# Designing a nanobody against ribosome-binding factor A

The target is ribosome-binding factor A from Bacillota: MKKVRTDRISEEIKRELAQIVPGRIKDPRVTGLVSITAVEVTNDLSYAKVYVTRYGNQTQEEKDSLLKGLEKASGFIRGELGKNIKIRHVPQLLFTLDTSLEYGAKIDSLINKVKEPKDESNNGHSEDN

The starting nanobody, numbered sequentially rather than by an antibody scheme, is: QVQLQESGGGLEQAGDSLRLSCAASGLTVSNYDMGWFRQAPGKEREFVAYIIANSDVTYYTNSVKGRFTISRDNAKNTVYLQMNSLKPEDTAVYYCARDVPSYRSGSGILDFYWGQGTQVTVSS

A model of the two together, with the target as the first chain:
């Protein structure tokens, strides 16, 4: 499987989820300004990890409630993706919270190291804890 | 050093139960999305179960739903896979996996830190 094709598919999924998740989910646990910040897929396109964030201060209970609502809605969301994206199978969606802002100083350090490699990062970021 | 060490595999009969453990060092398991994958001989490594960081939210591949349960014990820094109603089709090497956090590297490819694996064999 080509890396370029996988990157294109992950960006297409991200764009479609940005239309579906904030506006079309009926579950009351999925409320507020929810954003899709990243999508990563497996090489075989069987699974996609979807990073979400929600604007504002939230308790851990409220964060967990959002994740539960998204997990419950994952079949509906996957069905909506299938209507708009022409791929043979729609990946199973695994929703998780984006914690990158909480690790912003660490991300800035990793960005500085990644900017020099020619083939790894033109505009992307990566970090480990 | 980050290390994931699986244990608990063995030879079982169809219908039996087995509990796999993944002991972590160099990381706090509750801070990462964690998973179990499996690889049967001659096949690709496949997703089995996943548990979200700091959350009770879990995901399972369809073939194990209702039979397998992923959980974590934060005090022991350990992730478990409880496997009930085992079938011969569950025979595989089972791998514990820690997700690599996303930090906009320009890559859309999901990647993992892998354990060494533990063999589970289910005979009919």
């Amino acid at each position: 499987m080509k890396k370029v094709r996988t990157d294109r598919i992950s960006e297409e999924i991200k764009r479609e989820l940005a239309q579906i998740v904030p506006g079309r989910i009926k579950d009351p646990r999925v409320t507020g300004l929810v954003s899709i910040t990243a999508v990563e897929v497996t090489n075989d396109l069987s699974y996609a990890k979807v990073y979400v964030t929600r604007y504002g201060n939230q308790t851990q209970e409220e964060k967990d409630s959002l994740l539960k609502g998204l997990e419950k809605a994952s079949g509906f969301i996957r069905g909506e993706l299938g209507k708009n994206i022409k791929i043979r199978h729609v990946p199973q969606l695994l929703f998780t919270l984006d914690t990158s802002l909480e690790y912003g100083a660490k991300i800035d350090s990793l960005i500085n190291k990644v900017k020099e490699p020619k083939d790894e990062s033109n505009n992307g970021h990566s970090e480990d804890n | 050093q980050v290390q994931l060490q699986e244990s608990g595999g063995g030879l079982e009969q169809a219908g039996d139960s087995l509990r796999l453990s993944c002991a972590a060092s160099g990381l706090t398991v509750s801070n990462y999305d964690m998973g179990w994958f499996r690889q049967a001989p001659g096949k690709e490594r496949e997703f089995v179960a996943y548990i979200i960081a700091n959350s009770d939210v879990t995901y399972y591949t369809n073939s194990v739903k209702g039979r397998f349960t992923i959980s974590r014990d934060n005090a022991k820094n350990t992730v478990y896979l409880q496997m009930n109603s085992l079938k011969p089709e569950d025979t595989a090497v089972y791998y514990c996996a820690r997700d690599v956090p996303s930090y906009r590297s320009g890559s859309g490819i999901l990647d993992f830190y892998w354990g060494q694996g533990t063999q589970v064999t289910v005979s009919s």

All structures and binding effects described here come from computation, not experiment.

## What does Y32->S do?

The modelled interaction is essentially unchanged, so the starting design remains the parent, on which the next round builds. Neither tyrosine nor serine at this CDR1 position makes a lasting contact with the target. A few contacts change elsewhere, with no net effect.

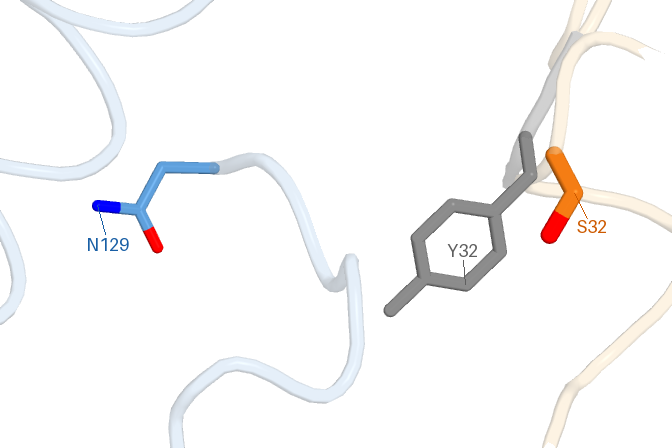
Y32->S is shown with target N129, with the old side chain in gray, the new one in orange and the target in blue. Each close-up shows one of several predicted models, with close polar atoms joined by dashes; some don't hold up in repeat predictions, and the text doesn't count them.

## How do Y32->P, S55->Q and P101->N fare together?

The variant is predicted to bind far worse and is dropped. In the parent, S55 in CDR2 hydrogen-bonds to target D64, and P101 in CDR3 grazes target Y51. Adding one proline and removing another could reshape the loops, but the variant has no reliable binding arrangement to inspect.

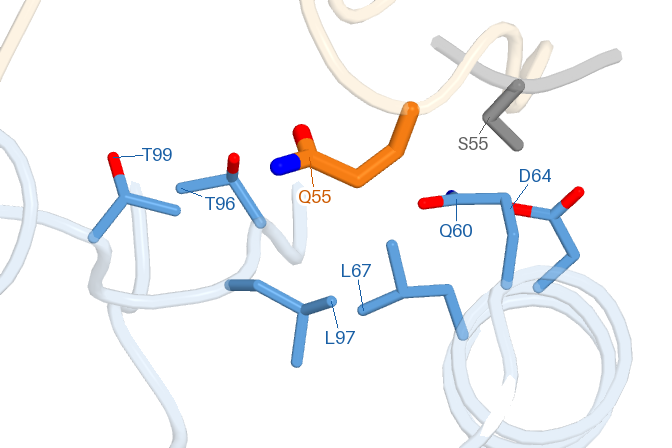
S55->Q is shown with target Q60, D64, L67, T96, L97 and T99.

## What follows from N54->T, D99->Y and S105->N?

The predicted effect is strongly negative, and the parent stays. N54 had reached target Q60 through a backbone hydrogen bond, while S105 had no regular partner. D99 in CDR3 had formed a salt bridge with target K49, which tyrosine cannot do. That loss is a plausible cause, though no dependable complex emerges and no replacement is isolated.

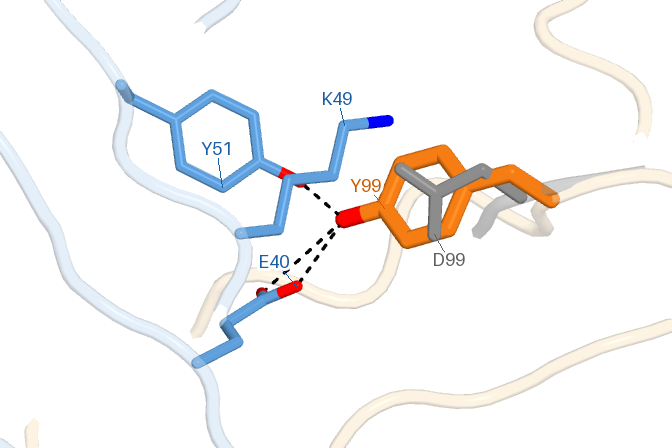
D99->Y is shown with target E40, K49 and Y51.

## What happens with Y59->K, S105->Y and L110->N?

The modelled interaction gets much weaker, and the set is discarded. In the parent, Y59 in CDR2 rests against target E71 and L94 and hydrogen-bonds to the backbone of target F95. L110 in CDR3 lies along target E40, V41, T42 and K49. Giving up both nonpolar surfaces may explain why no credible complex forms.

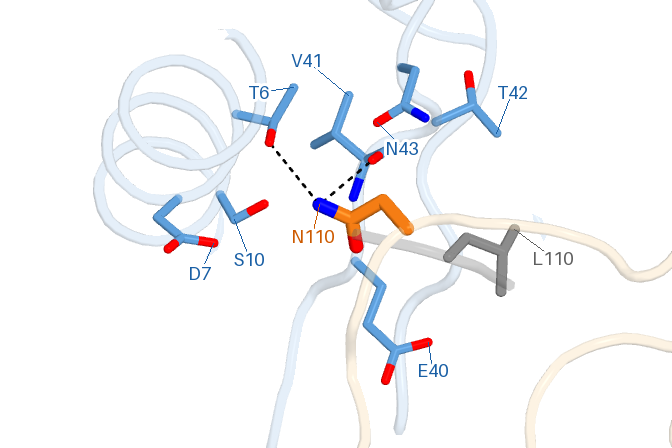
L110->N is shown with target T6, D7, S10, E40, V41, T42 and N43.

## What is the effect of D56->T?

This replacement is predicted to be advantageous, and the variant becomes the parent. D56 in CDR2 had placed a negative charge near D64 on a target helix. Neutral threonine hydrogen-bonds to that residue instead. Relief of the repulsion probably helps, even though binder D99 loses its hydrogen bond to target Y51.

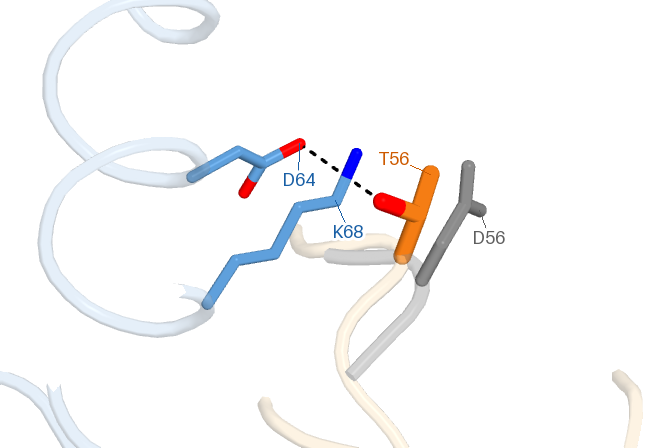
D56->T is shown with target D64 and K68.

## How does V100->L compare?

It is predicted to bind worse and is not kept. Valine at this CDR3 position only brushes target E40, and the larger leucine finds no lasting partner. So small a change in contacts does not explain the outcome.

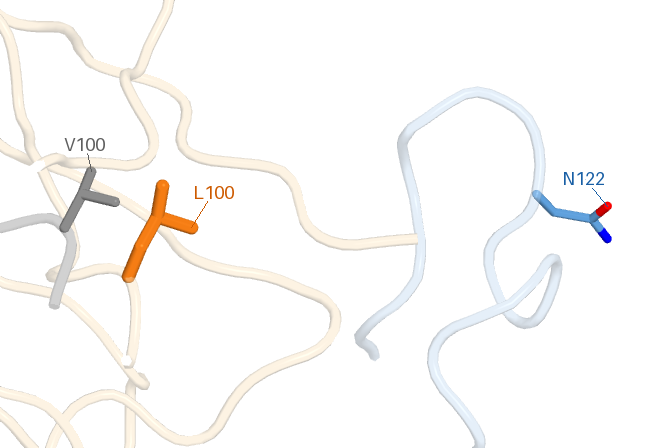
V100->L is shown with target N122.

## What comes of Y50->D, N54->T and S107->V?

The modelled interaction gets stronger, and all three replacements pass into the new parent. In CDR2, Y50 had leaned on target L94, whereas D50 forms a salt bridge with target K49. T54 keeps the backbone hydrogen bond to target Q60 and adds one through its side chain. In CDR3, S107 had only skimmed the target, while V107 settles against target helix residues S10 and E11.

The binder also repositions, and G106 and G108 pair with the backbone of target V39. Binder D33 and D99 fit less closely against target K49, and T56 loses its bond to target D64. No single replacement can take the credit.

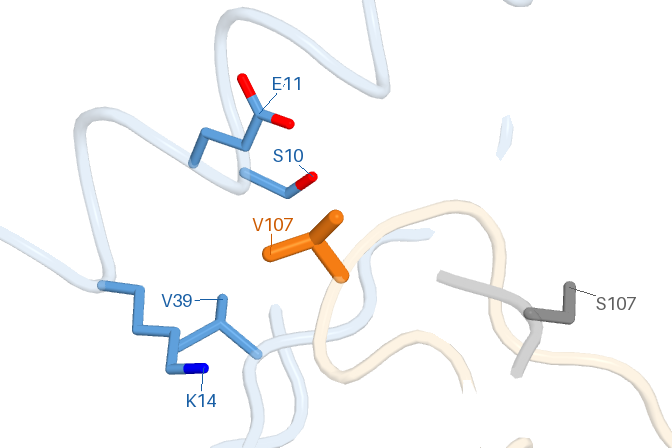
S107->V is shown with target S10, E11, K14 and V39, with the old binder laid onto the new pose.

## Where do I52->Y, S55->K and P101->R lead?

They are predicted to be severely damaging and are left behind. The parent sets I52 against target T96, bonds S55 to target D64 and rests P101 on target Y51. All three new side chains are larger, and arginine could bring positive charge near target K49. Crowding or repulsion may be responsible, but the complex is too uncertain to tell.

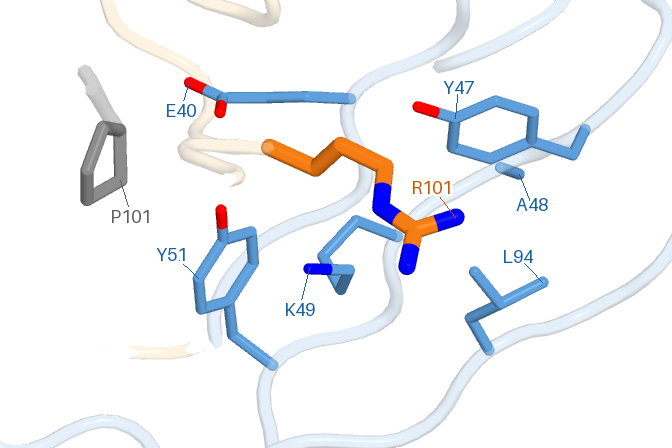
P101->R is shown with target E40, Y47, A48, K49, Y51 and L94, with the variant laid onto the parent's pose.

## What do Y59->Q, P101->I and Y103->M change?

The predicted effect is negative, so the parent stands. Q59 still meets target E71 but lacks the tyrosine's contacts with target L94 and F95. In CDR3, I101 leaves target Y51 and only grazes target E40, while M103 finds target K106. The binder moves, and I52 leaves target T96. The losses along the target's strands appear to outweigh the new contacts.

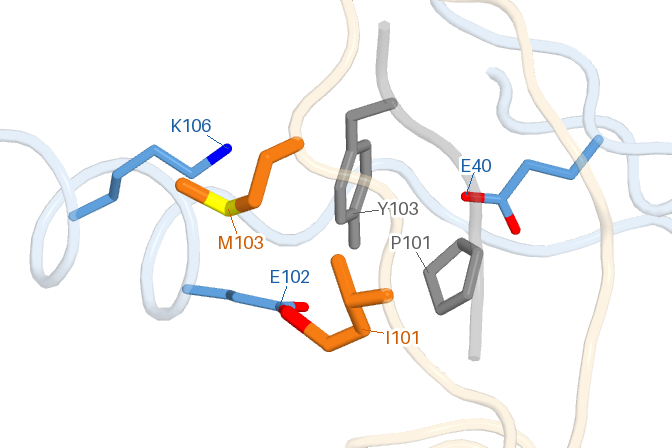
Y103->M and P101->I are shown with target E40, E102 and K106, with the old binder laid onto the new pose.

## How does the design respond to G106->P, G108->L and I109->L?

It is predicted to bind much worse, with no trustworthy arrangement, and the set is dropped. In the parent's CDR3, both glycines bond to the backbone of target V39, G108 also bonds to target V41, and I109 touches only lightly. Proline has no backbone NH to donate, and leucine cannot easily adopt every shape open to glycine, so the strand pairing may be disrupted.

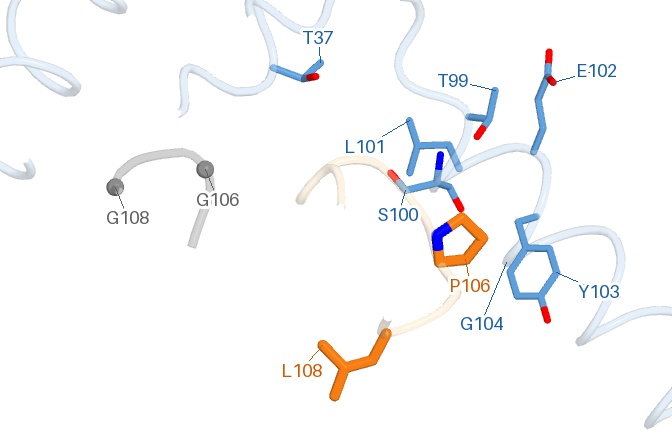
G108->L and G106->P are shown with target T37, T99, S100, L101, E102, Y103 and G104, with the variant laid onto the parent's pose.

## What difference does D50->Q make?

The modelled interaction gets far weaker, and D50 is retained. Glutamine still hydrogen-bonds to target K49 but cannot form a salt bridge. The binder shifts, losing the T54 side-chain bond to target Q60 and the V57 contact with target E71, although T56 regains target D64. This lone replacement suggests that the short, charged side chain matters in this parent, even though earlier parents managed with tyrosine.

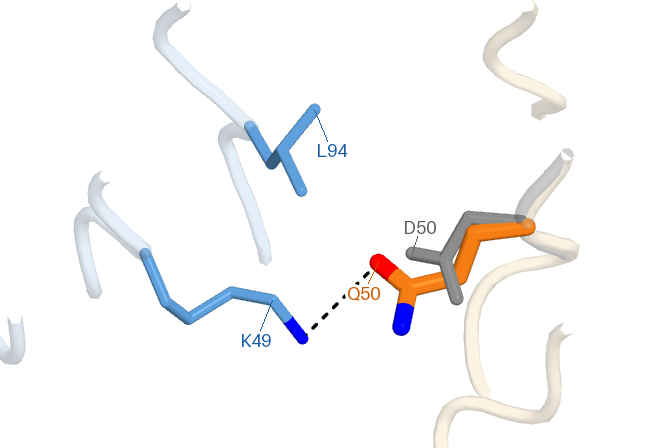
D50->Q is shown with target K49 and L94, with the old binder laid onto the new pose.

## What does V57->I bring?

The change is predicted to be damaging and is not carried forward. V57 in CDR2 nestles against L67, K68 and E71 on a target helix. Isoleucine keeps the first two but loses target E71, and a new contact between binder V107 and target K14 does not compensate. The extra carbon seems to fit this spot less well.

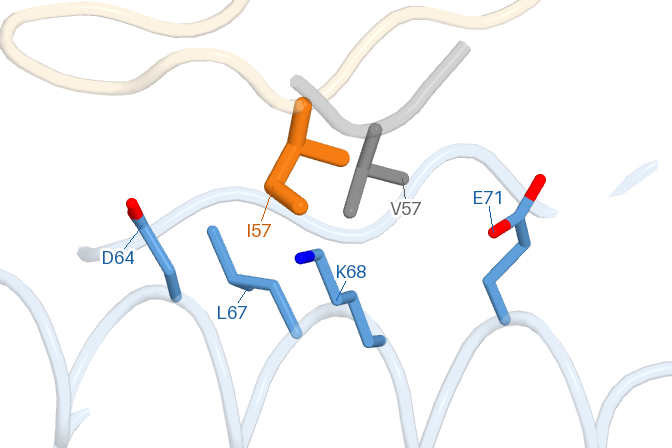
V57->I is shown with target D64, L67, K68 and E71.

## How do Y59->L, S102->P and L110->E work out?

The predicted effect is heavily negative, leaving the parent in place. Leucine lacks the hydroxyl that Y59 offers target F95. Proline may disturb the backbone hydrogen bond from S102 in CDR3 to target E40, and E110 would put a negative charge near that same glutamate. These remain possibilities, since the variant cannot be reliably placed.

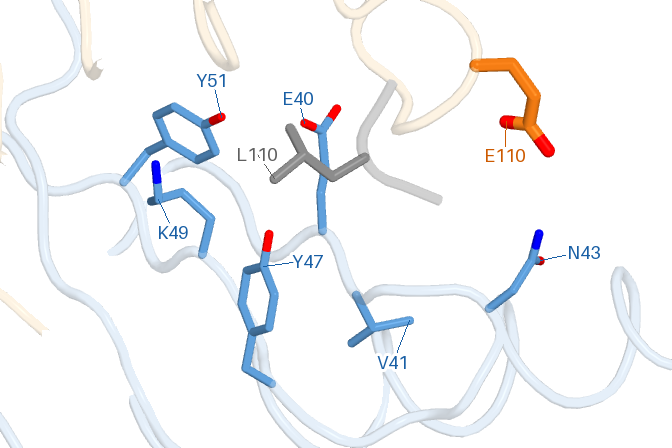
L110->E is shown with target E40, V41, N43, Y47, K49 and Y51, with the variant laid onto the parent's pose.

## What results from Y59->P, S102->L and Y103->E?

This variant is predicted to bind worse and is set aside. L102 trades its backbone bond for close contact with target A38, E40 and Y51, and E103 gains a salt bridge with target K3. However, P59 holds only target E71, giving up target L94 and F95. As the binder moves, D50 loses its salt bridge to target K49 and I52 leaves target T96. The gains apparently cannot cover these losses.

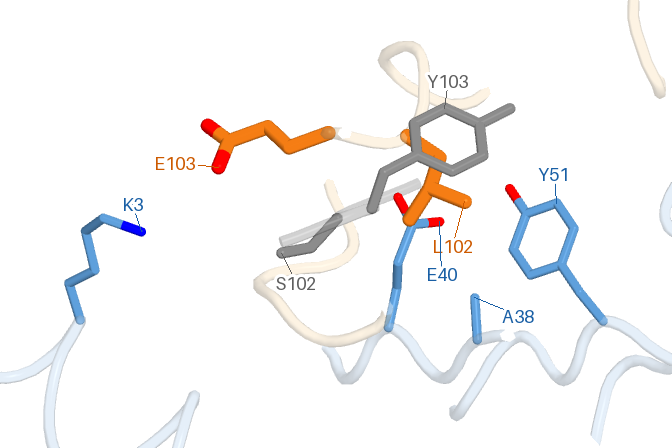
Y103->E and S102->L are shown with target K3, A38, E40 and Y51, with the old binder laid onto the new pose.

## What happens on combining D50->Y, D99->E and V107->S?

The modelled interaction gets much weaker, no convincing complex forms, and the parent is kept. The two reversions remove the D50 salt bridge to target K49 and the valine that met target S10 and E11. E99 keeps its charge but is longer, which may misalign it with target K49. Since Y50 and S107 were present in earlier parents, the reversions alone may not explain so large a loss.

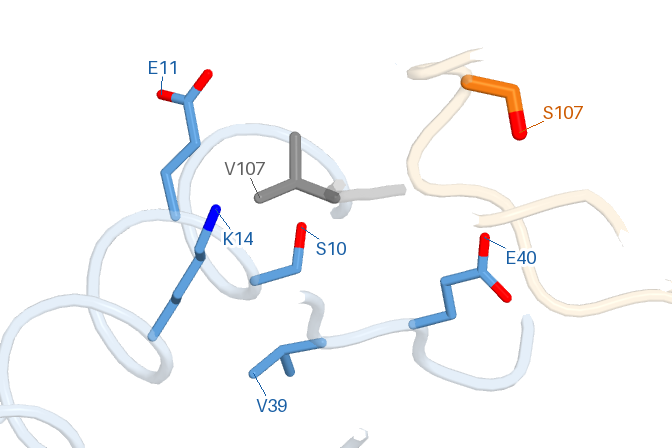
V107->S is shown with target S10, E11, K14, V39 and E40, with the variant laid onto the parent's pose.

## What about Y59->V, S102->Y and F112->D?

Together they are predicted to be highly damaging and are discarded. Valine lacks the reach and hydroxyl that Y59 uses at target L94 and F95, and Y102 adds bulk near target E40. F112 has no regular target partner but might support CDR3. Without a dependable structure, the cause stays open.

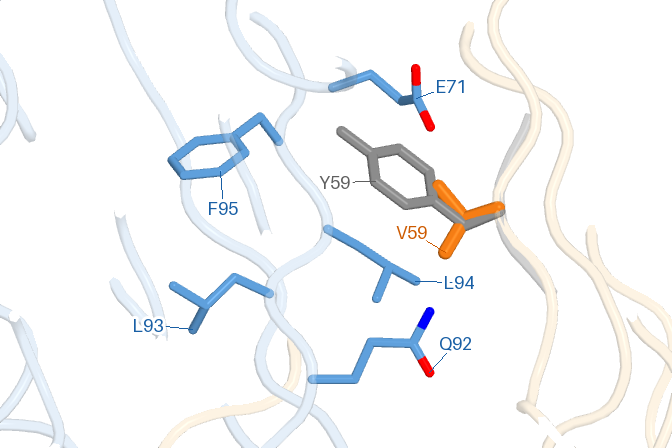
Y59->V is shown with target E71, Q92, L93, L94 and F95, with the variant laid onto the parent's pose.

## How does S102->T fare?

It is predicted to be tolerated, with no clear gain, so the parent keeps serine. Threonine preserves the backbone hydrogen bond to target E40, suggesting room for an extra methyl group. Binder T56 regains its bond to target D64 without changing the outcome.

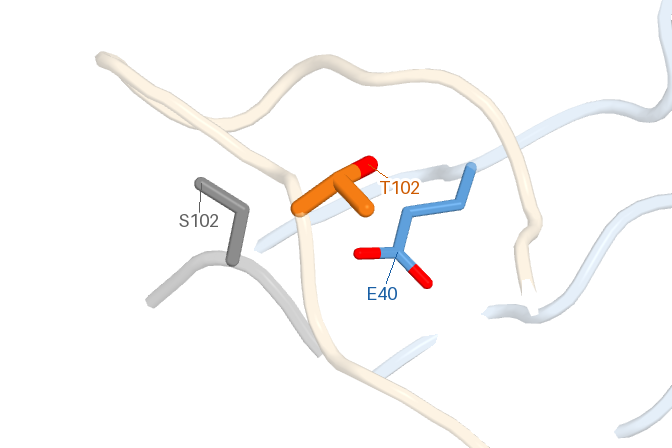
S102->T is shown with target E40.

## What does this target want from a binder?

The best design carries Y50->D, N54->T, D56->T and S107->V. It is predicted to bind far better than the start, with a confidently modelled interface.

Its sequence is: QVQLQESGGGLEQAGDSLRLSCAASGLTVSNYDMGWFRQAPGKEREFVADIIATSTVTYYTNSVKGRFTISRDNAKNTVYLQMNSLKPEDTAVYYCARDVPSYRSGVGILDFYWGQGTQVTVSS

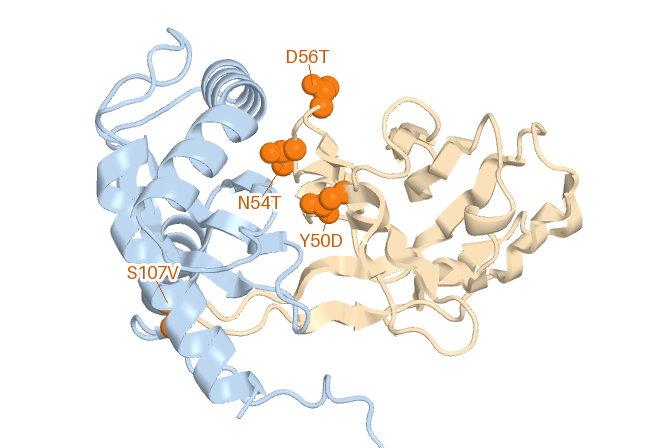
The final complex shows the target in pale blue and the binder in pale orange, with side chains that differ from the start as orange spheres.

The predictions favor short acidic side chains around target K49, supplied by binder D33, D50 and D99, with the most direct evidence for D50. Near target D64 and Q60, they favor small, neutral hydroxyl residues at binder positions 54 to 56. At position 56, removing the negative charge seems to matter more than the hydrogen bond, which comes and goes.

Valine suits binder position 57 against the target helix, while F47, I52 and Y59 cover the target strands around Y47, L94 and T96. Every variant lacking Y59 is predicted to bind worse, although each carries other replacements. In CDR3, the favored design pairs the backbones of G106, G108 and L110 with target V39 and V41, sets V107 against target S10 and E11, and rests P101 on target Y51. Serine or threonine serves at binder position 102.

The predictions argue against an acid at binder position 56, glutamine at 50, isoleucine at 57 and leucine at 100. Less certainly, they discourage bulk or proline in place of the CDR3 glycines, polar replacements for L110, and new peripheral contacts gained at the expense of those with target K49, L94 and F95.